Q: The target is a bacterial MmcQ-like protein: MNLNKAKTFCRSLPGAIESVKWGEVLVFTVGEKMFACTDADGESNRISFKVEDERFLELSDRPGFVPAPYLARAKWVMIEDVKTVAEDEAKALLRRSYELVFAKLSKKMQREIGEQV

The starting binder is a nanobody: QLQLVESGGGLVQPGGSLRLSCEASGFTSSNYDPGWYRQAPGKQRELVAFIVNGDIISTADSVKGRFTISRDNAKNTVYLQMNSLRPEDTAIYYCAADVLESRGFITYWGKGTPVTVSS

Predicted structure:
Amino acid sequence: MNLNKAKTFCRSLPGAIESVKWGEVLVFTVGEKMFACTDADGESNRISFKVEDERFLELSDRPGFVPAPYLARAKWVMIEDVKTVAEDEAKALLRRSYELVFAKLSKKMQREIGEQV
Amino acid sequence: QLQLVESGGGLVQPGGSLRLSCEASGFTSSNYDPGWYRQAPGKQRELVAFIVNGDIISTADSVKGRFTISRDNAKNTVYLQMNSLRPEDTAIYYCAADVLESRGFITYWGKGTPVTVSS
Repeated sequence: MNLNKAKTFCRSLPGAIESVKWGEVLVFTVGEKMFACTDADGESNRISFKVEDERFLELSDRPGFVPAPYLARAKWVMIEDVKTVAEDEAKALLRRSYELVFAKLSKKMQREIGEQV
Repeated sequence: QLQLVESGGGLVQPGGSLRLSCEASGFTSSNYDPGWYRQAPGKQRELVAFIVNGDIISTADSVKGRFTISRDNAKNTVYLQMNSLRPEDTAIYYCAADVLESRGFITYWGKGTPVTVSS
């Protein structure tokens, strides 16, 4: 996977919005809630996202994955370099993060975003 | 107009407690990510605690276990409970709110409330 493809995939998800947070973090939101983030300046190939509680330890211990800075207690992990992860797997992880965040949105917001498909 | 007003600062002895409040006016209760920052004399402003995505709480290691951020959406108010205060916690404490706008997240800042921890 490369970072540009990962960003493009995040932008393609229903209702996803790309923006800059904290002046230097590129974030992807659904219903104004983050589901993925990376560096806005492109100096790294790292990307962070939400995982299931039951998968957090497994994924955090995997080579090239770490608990996400500031977000680990919320069960976020970071891929230190997306080039080390297969494209289909990276997309599956990012889609799953989107789904976990989407599921916590209000029912009204879920319907509105789902009707965009 | 969007406005953040801090209160609850003051002088307190080591080991004491304070509760800071930040009233957010002009914000809707669900459309911002609140945080607390502090700046000691001669130092850079640093993150103390924040809430993101409505329920993700992160706390700086230097205050972990002693400080707790919370919010009351009905009152549109953000709190910082500070326990077991130390002289090194002396700083001006700033409320902040990150709002997603058309150009990205914009951080709004309060004017700050001073906290002094000394015997």

A: Every outcome comes from comparing predicted interfaces, so structures and results alike are computed, not measured.

Q: What happens when the binder takes Ser30 to Glu and Phe105 to Met?

A: The mutant ranks worse than the starting design, which remains the baseline. Ser30, in CDR1, has no consistent contact, whereas Phe105, in CDR3, rests against the target's Lys21, Val27 and Thr29. Losing that ring may matter, but the mutant cannot be placed reliably, and neither mutation can be blamed alone.

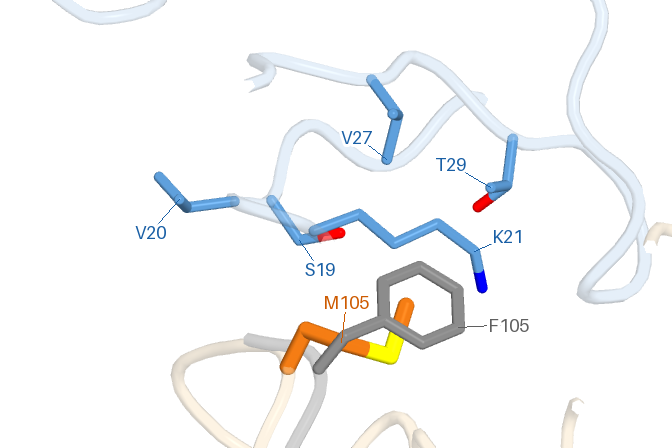
Phe105 to Met, with the old side chain in gray, the new in orange, and target residues including Lys21, Val27 and Thr29 in blue. Each close-up shows one of several predicted models, with close polar atoms joined by dashes; the text follows the consensus of the predictions, so the two can differ.

Q: And Asn31 to Lys with Phe105 to Tyr?

A: Predicted binding is stronger, and both mutations enter the baseline. In CDR1, Asn31 only grazes the target's Glu32, while the positively charged lysine forms a salt bridge with it. Tyr105 still covers the target's Lys21 and Val27, but trades Thr29 for Ser19. The binder's Val52 also leaves target Met34. The new charge pair is a plausible cause, though the two effects cannot be separated.

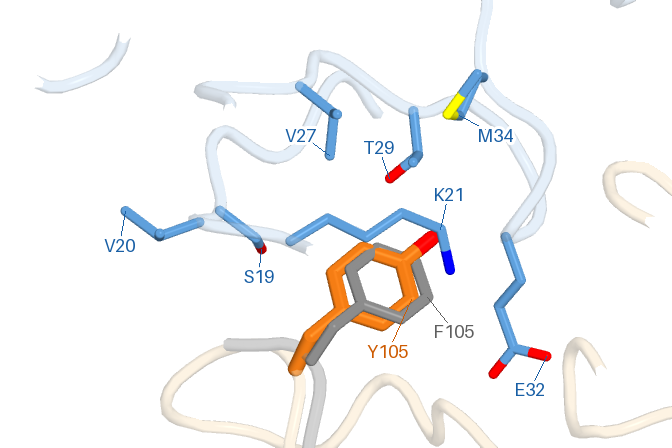
Phe105 to Tyr, with target residues including Ser19, Lys21, Val27 and Thr29.

Q: What does Asn53 to Asp do?

A: It makes binding less likely, by the model. Asn53, in CDR2, lies against the target's Lys33 and Met34 and hydrogen-bonds to the Met34 backbone. Aspartate is similar in shape but charged and unable to donate a hydrogen bond, which may be why no dependable pose emerges.

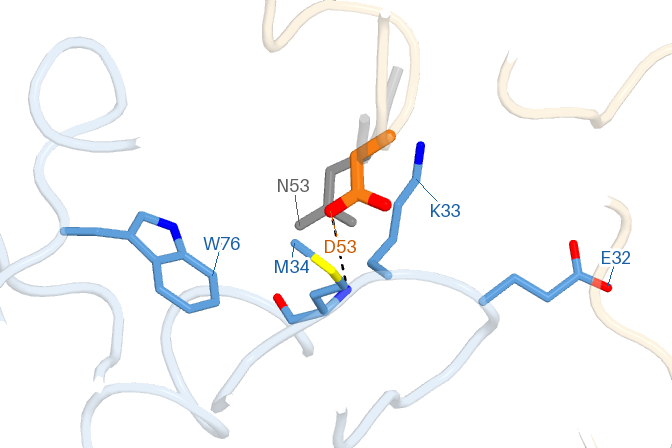
Asn53 to Asp, beside the target's Glu32, Lys33, Met34 and Trp76.

Q: How about Ile56 to His with Gly104 to Asp?

A: That pair ranks far worse. Ile56, in CDR2, makes a nonpolar contact with the target's Ala74, and Gly104, in CDR3, just brushes its Ser19. A more polar ring or a new charge could be unwelcome there, but the mutant's placement is too uncertain to tell.

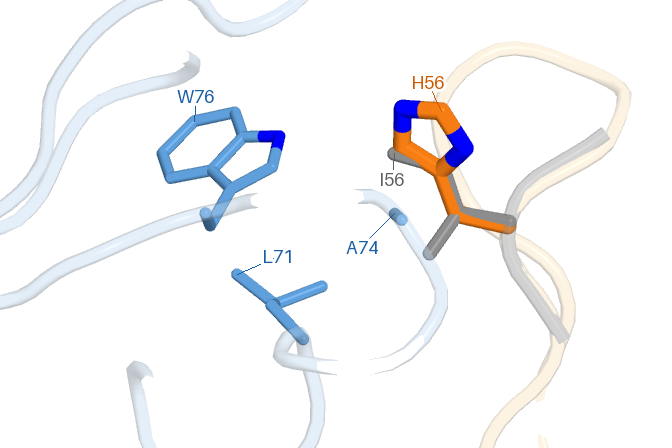
Ile56 to His, near the target's Leu71, Ala74 and Trp76.

Q: What about Val52 to Ile and Asn53 to Leu, both in CDR2?

A: Predicted binding is far weaker. In the baseline, Val52 meets the target's Trp22 while Asn53 bonds to its Met34 backbone. Isoleucine adds bulk, and a leucine side chain cannot hydrogen-bond. Either could contribute, and there is no trustworthy pose to consult.

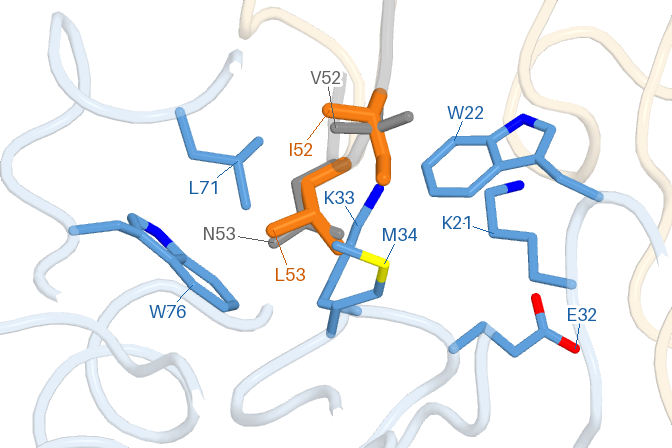
Val52 to Ile and Asn53 to Leu, laid onto the baseline's pose, with target residues including Trp22, Lys33 and Met34.

Q: How do Ser58 to Leu and Tyr105 to Trp fare together?

A: They rank worse. Ser58, in CDR2, touches the target's Tyr70 and hydrogen-bonds to its backbone. Leucine keeps the contact and reaches target Trp22, but gives up the bond. Trp105 stays on the target's Lys21 and Val27 and hydrogen-bonds to Ser19. New contacts evidently need not improve the prediction, though which mutation costs more is unclear.

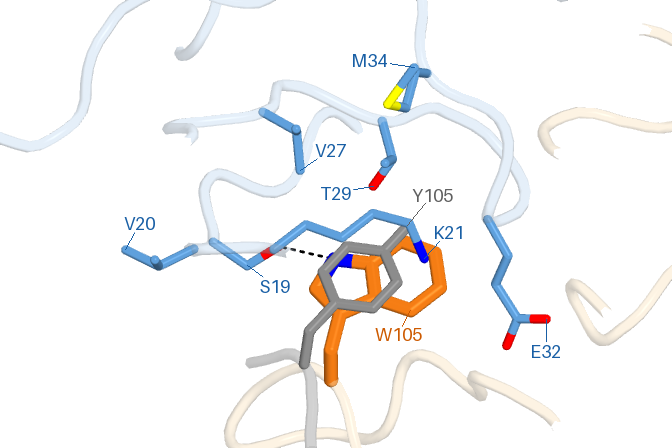
Tyr105 to Trp, with target residues including Ser19, Lys21 and Val27.

Q: And Asp98 to Ile, in CDR3?

A: By the model, this mutant is less likely to bind. Asp98 forms a salt bridge with the target's Lys21, whereas isoleucine simply leans on Lys21 and Trp22. Elsewhere, the binder's Val52 regains target Met34 and its Leu100 loses target Thr29. Nonpolar contact seems a poor substitute for pairing the lysine's charge.

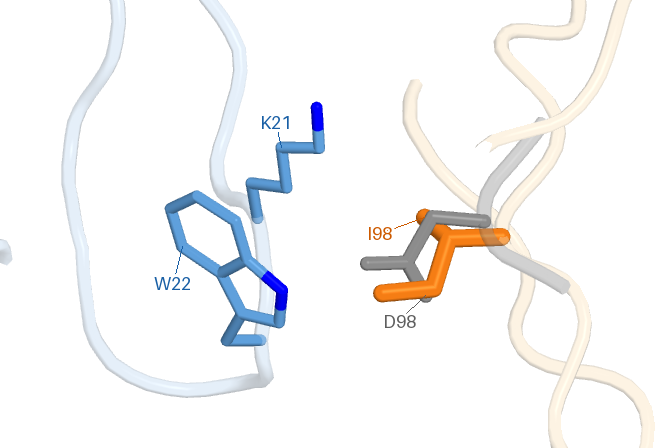
Asp98 to Ile, beside the target's Lys21 and Trp22.

Q: What comes of Asn53 to Met?

A: It ranks far worse, and no reliable pose results. Methionine is longer and lacks the amide that can bond to the target's Met34 backbone, which suggests that nonpolar contact with Lys33 and Met34 is not enough.

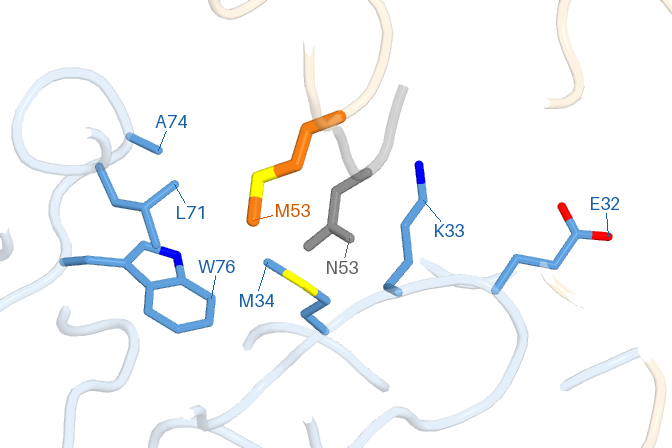
Asn53 to Met, with target residues including Lys33, Met34 and Trp76.

Q: What about Ser58 to Phe?

A: Predicted binding is about the same, so the baseline keeps serine. The hydrogen bond and contact with the target's Tyr70 disappear, and the ring settles against its Trp22 and Leu71. That hydrophobic contact appears to repay the loss, so the bond is not indispensable.

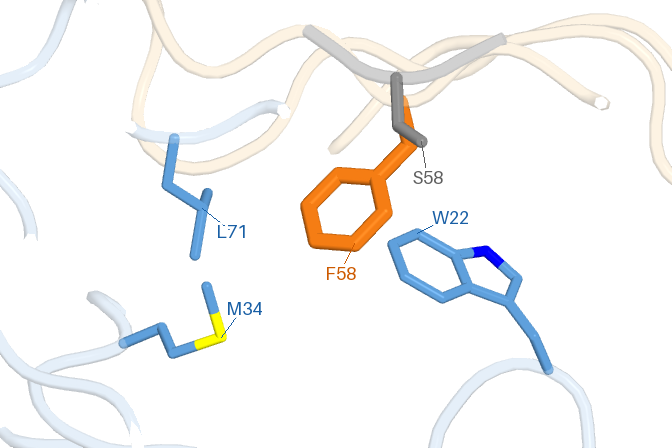
Ser58 to Phe, with the old binder laid onto the new pose, near the target's Trp22, Met34 and Leu71.

Q: And its CDR2 neighbor, with Ile57 to Leu?

A: This mutant ranks better and becomes the baseline. Ile57 has no consistent partner, and leucine only skims the target's Arg73. So faint a contact does not explain the gain.

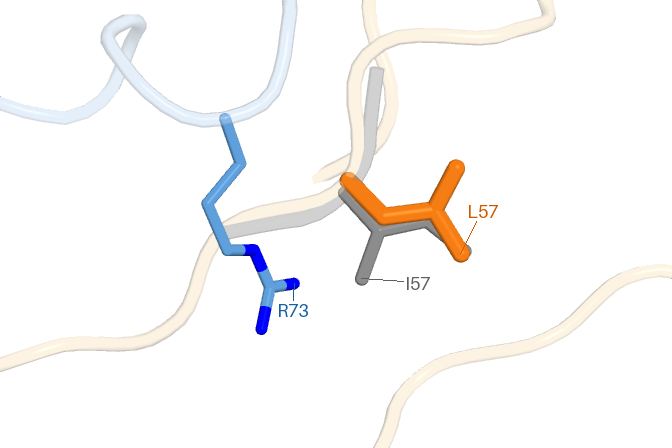
Ile57 to Leu, near the target's Arg73.

Q: What does Leu100 to Tyr do in CDR3?

A: It weakens predicted binding. Leu100 sits against the target's Thr29 and Glu32, and tyrosine keeps only Glu32. The binder also loses the Lys31 salt bridge to target Glu32, Val52's contact with target Trp22, and Tyr105's with target Ser19. The larger ring may push neighboring parts of the interface out of place.

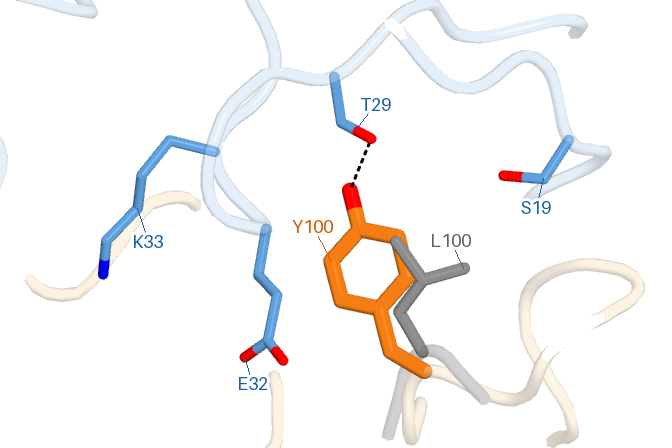
Leu100 to Tyr, beside the target's Ser19, Thr29, Glu32 and Lys33.

Q: How does Gly104 to Gln compare?

A: The model makes it more likely to bind, and it joins the baseline. Glutamine, like glycine, only brushes the target's Ser19, but the binder's adjacent Arg103 now rests on target Ile17. The benefit may therefore be indirect, through the shape of CDR3.

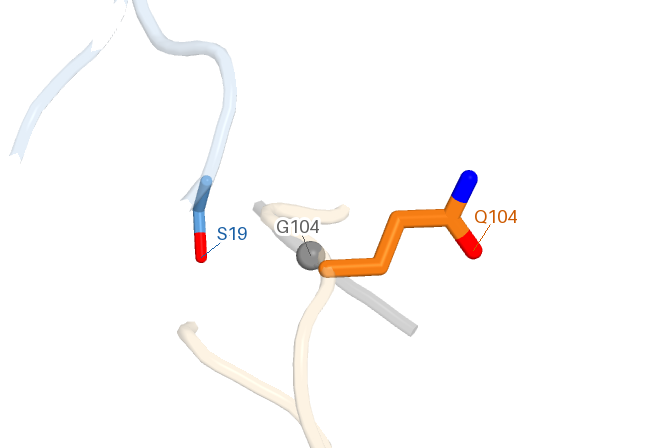
Gly104 to Gln, near the target's Ser19.

Q: What happens with Ser58 to Ile?

A: The ranking is worse. Isoleucine contacts the target's Trp22, Tyr70 and Leu71 but loses the bond to the Tyr70 backbone. The binder's Asp61 gains contact with target Tyr70 and its Asp98 a hydrogen bond to target Trp22, while its Asp33 stops pressing against target Lys21. A branched side chain perhaps makes up for serine less well than phenylalanine's flat ring does.

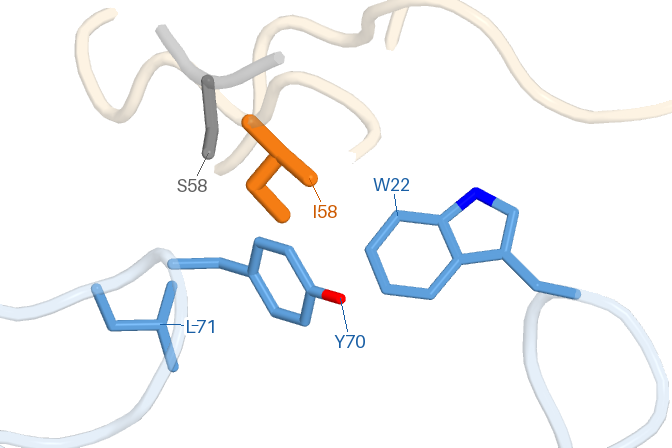
Ser58 to Ile, beside the target's Trp22, Tyr70 and Leu71.

Q: And Gln104 to Asn?

A: Binding is predicted to be weaker, so glutamine stays. Asparagine is one carbon shorter, yet both make only glancing contact with the target's Ser19. The contacts leave the difference unexplained.

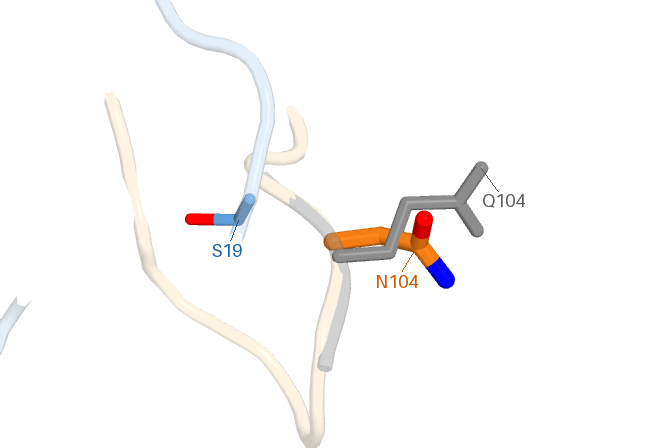
Gln104 to Asn, near the target's Ser19.

Q: What about Ser58 to Tyr with Tyr105 to Phe?

A: This mutant is far less likely to bind, by the model. Tyr58 touches the target's Tyr70 without serine's hydrogen bond, and the binder's framework residue Leu47 loses target Trp22. Phe105 covers the target's Ser19, Lys21, Val27 and Thr29, and bonds to Ser19 through its own backbone. Since position 105 stays well engaged, Tyr58 is a reasonable suspect, but the pair does not isolate it.

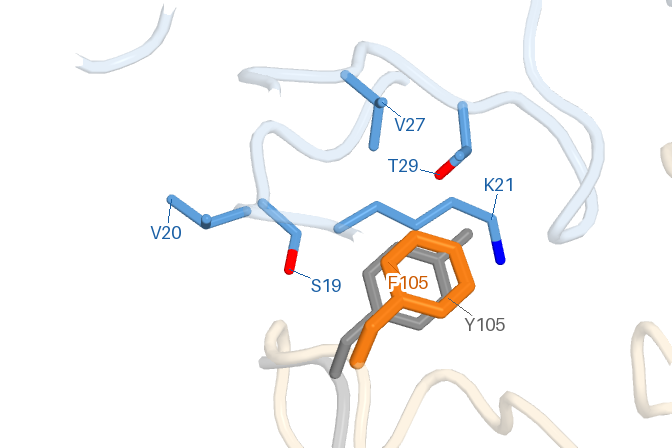
Tyr105 to Phe, with target residues including Ser19, Lys21, Val27 and Thr29.

Q: How does Asn53 to Gln fare?

A: It ranks far worse, with no convincing placement on the target. Glutamine keeps the amide but holds it one carbon farther out. The fit against the target's Lys33 and Met34, including the backbone hydrogen bond, probably depends on length as well as chemistry.

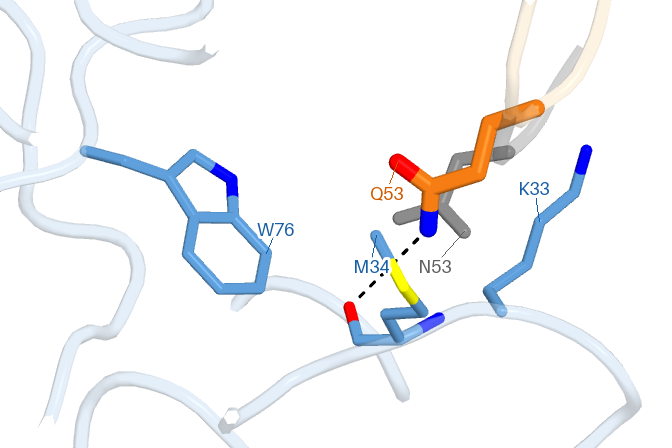
Asn53 to Gln, beside the target's Lys33, Met34 and Trp76.

Q: And Arg103 to Gly with Tyr105 to Thr?

A: Predicted binding is far weaker. Arg103 rests on the target's Ile17 and bonds through its own backbone to Ser19, whereas glycine merely grazes Ile17, Glu18 and Ser19. Thr105 hydrogen-bonds to target Ser19 but no longer covers Lys21 and Val27. The binder's Val52 and Leu100 pick up target Met34 and Ile17, respectively, which apparently cannot offset removing two large side chains from the target's strands.

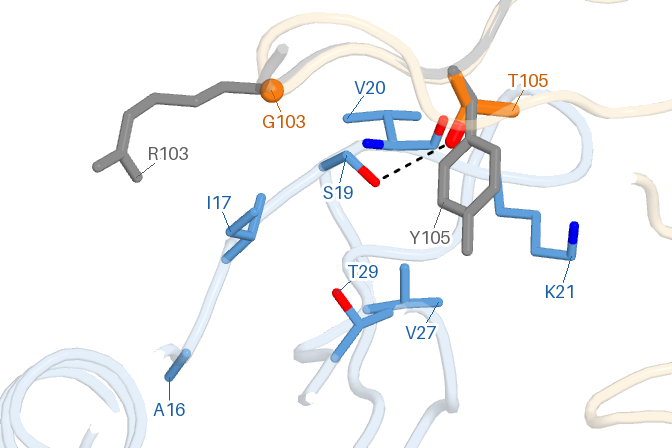
Arg103 to Gly and Tyr105 to Thr, with target residues including Ile17, Ser19, Lys21 and Val27.

Q: Which design ranks best overall?

A: The one carrying Asn31 to Lys, Ile57 to Leu, Gly104 to Gln and Phe105 to Tyr. It ranks far better than the start, and its interface is predicted with confidence.

Its sequence is: QLQLVESGGGLVQPGGSLRLSCEASGFTSSKYDPGWYRQAPGKQRELVAFIVNGDILSTADSVKGRFTISRDNAKNTVYLQMNSLRPEDTAIYYCAADVLESRQYITYWGKGTPVTVSS

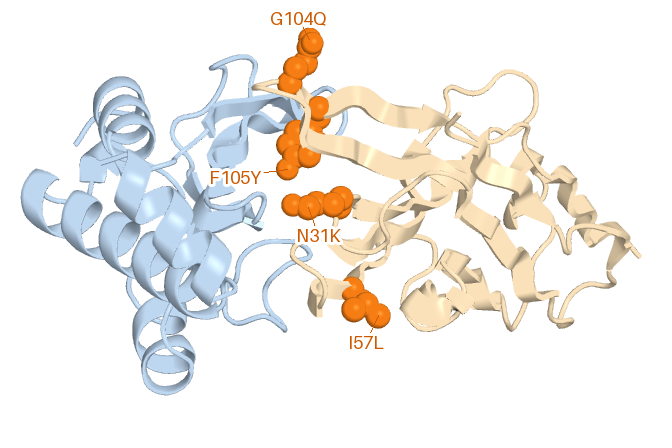
The whole final complex, with the target pale blue, the binder pale orange, and side chains that differ from the start as orange spheres.

Q: What does this target want from a binder?

A: The predictions favor complementary charges: the binder's Asp33 and Asp98 against target Lys21, and its Lys31 against target Glu32. They strongly favor asparagine at binder position 53, bonded to the target's Met34 backbone, since even aspartate and glutamine rank lower.

Along the target's strands, they favor substantial CDR3 side chains: Leu100 on target Thr29, Arg103 on target Ile17, and an aromatic ring at 105, tyrosine in the best design, over target Ser19, Lys21 and Val27. The evidence for positions 31, 103 and 105 comes only from paired mutations.

The target's loop residues Trp22, Tyr70, Leu71 and Ala74 are met by the binder's hydrophobic Leu47, Phe50, Val52 and Ile56. Nearby, binder position 58 does about equally well with a hydrogen-bonding serine or a phenylalanine. Leu57 and Gln104 are also preferred, despite little direct contact.

The predictions argue against replacing Asn53, making Asp98 nonpolar, enlarging Leu100 to tyrosine, putting isoleucine at 58, or shrinking Arg103 and Tyr105 together.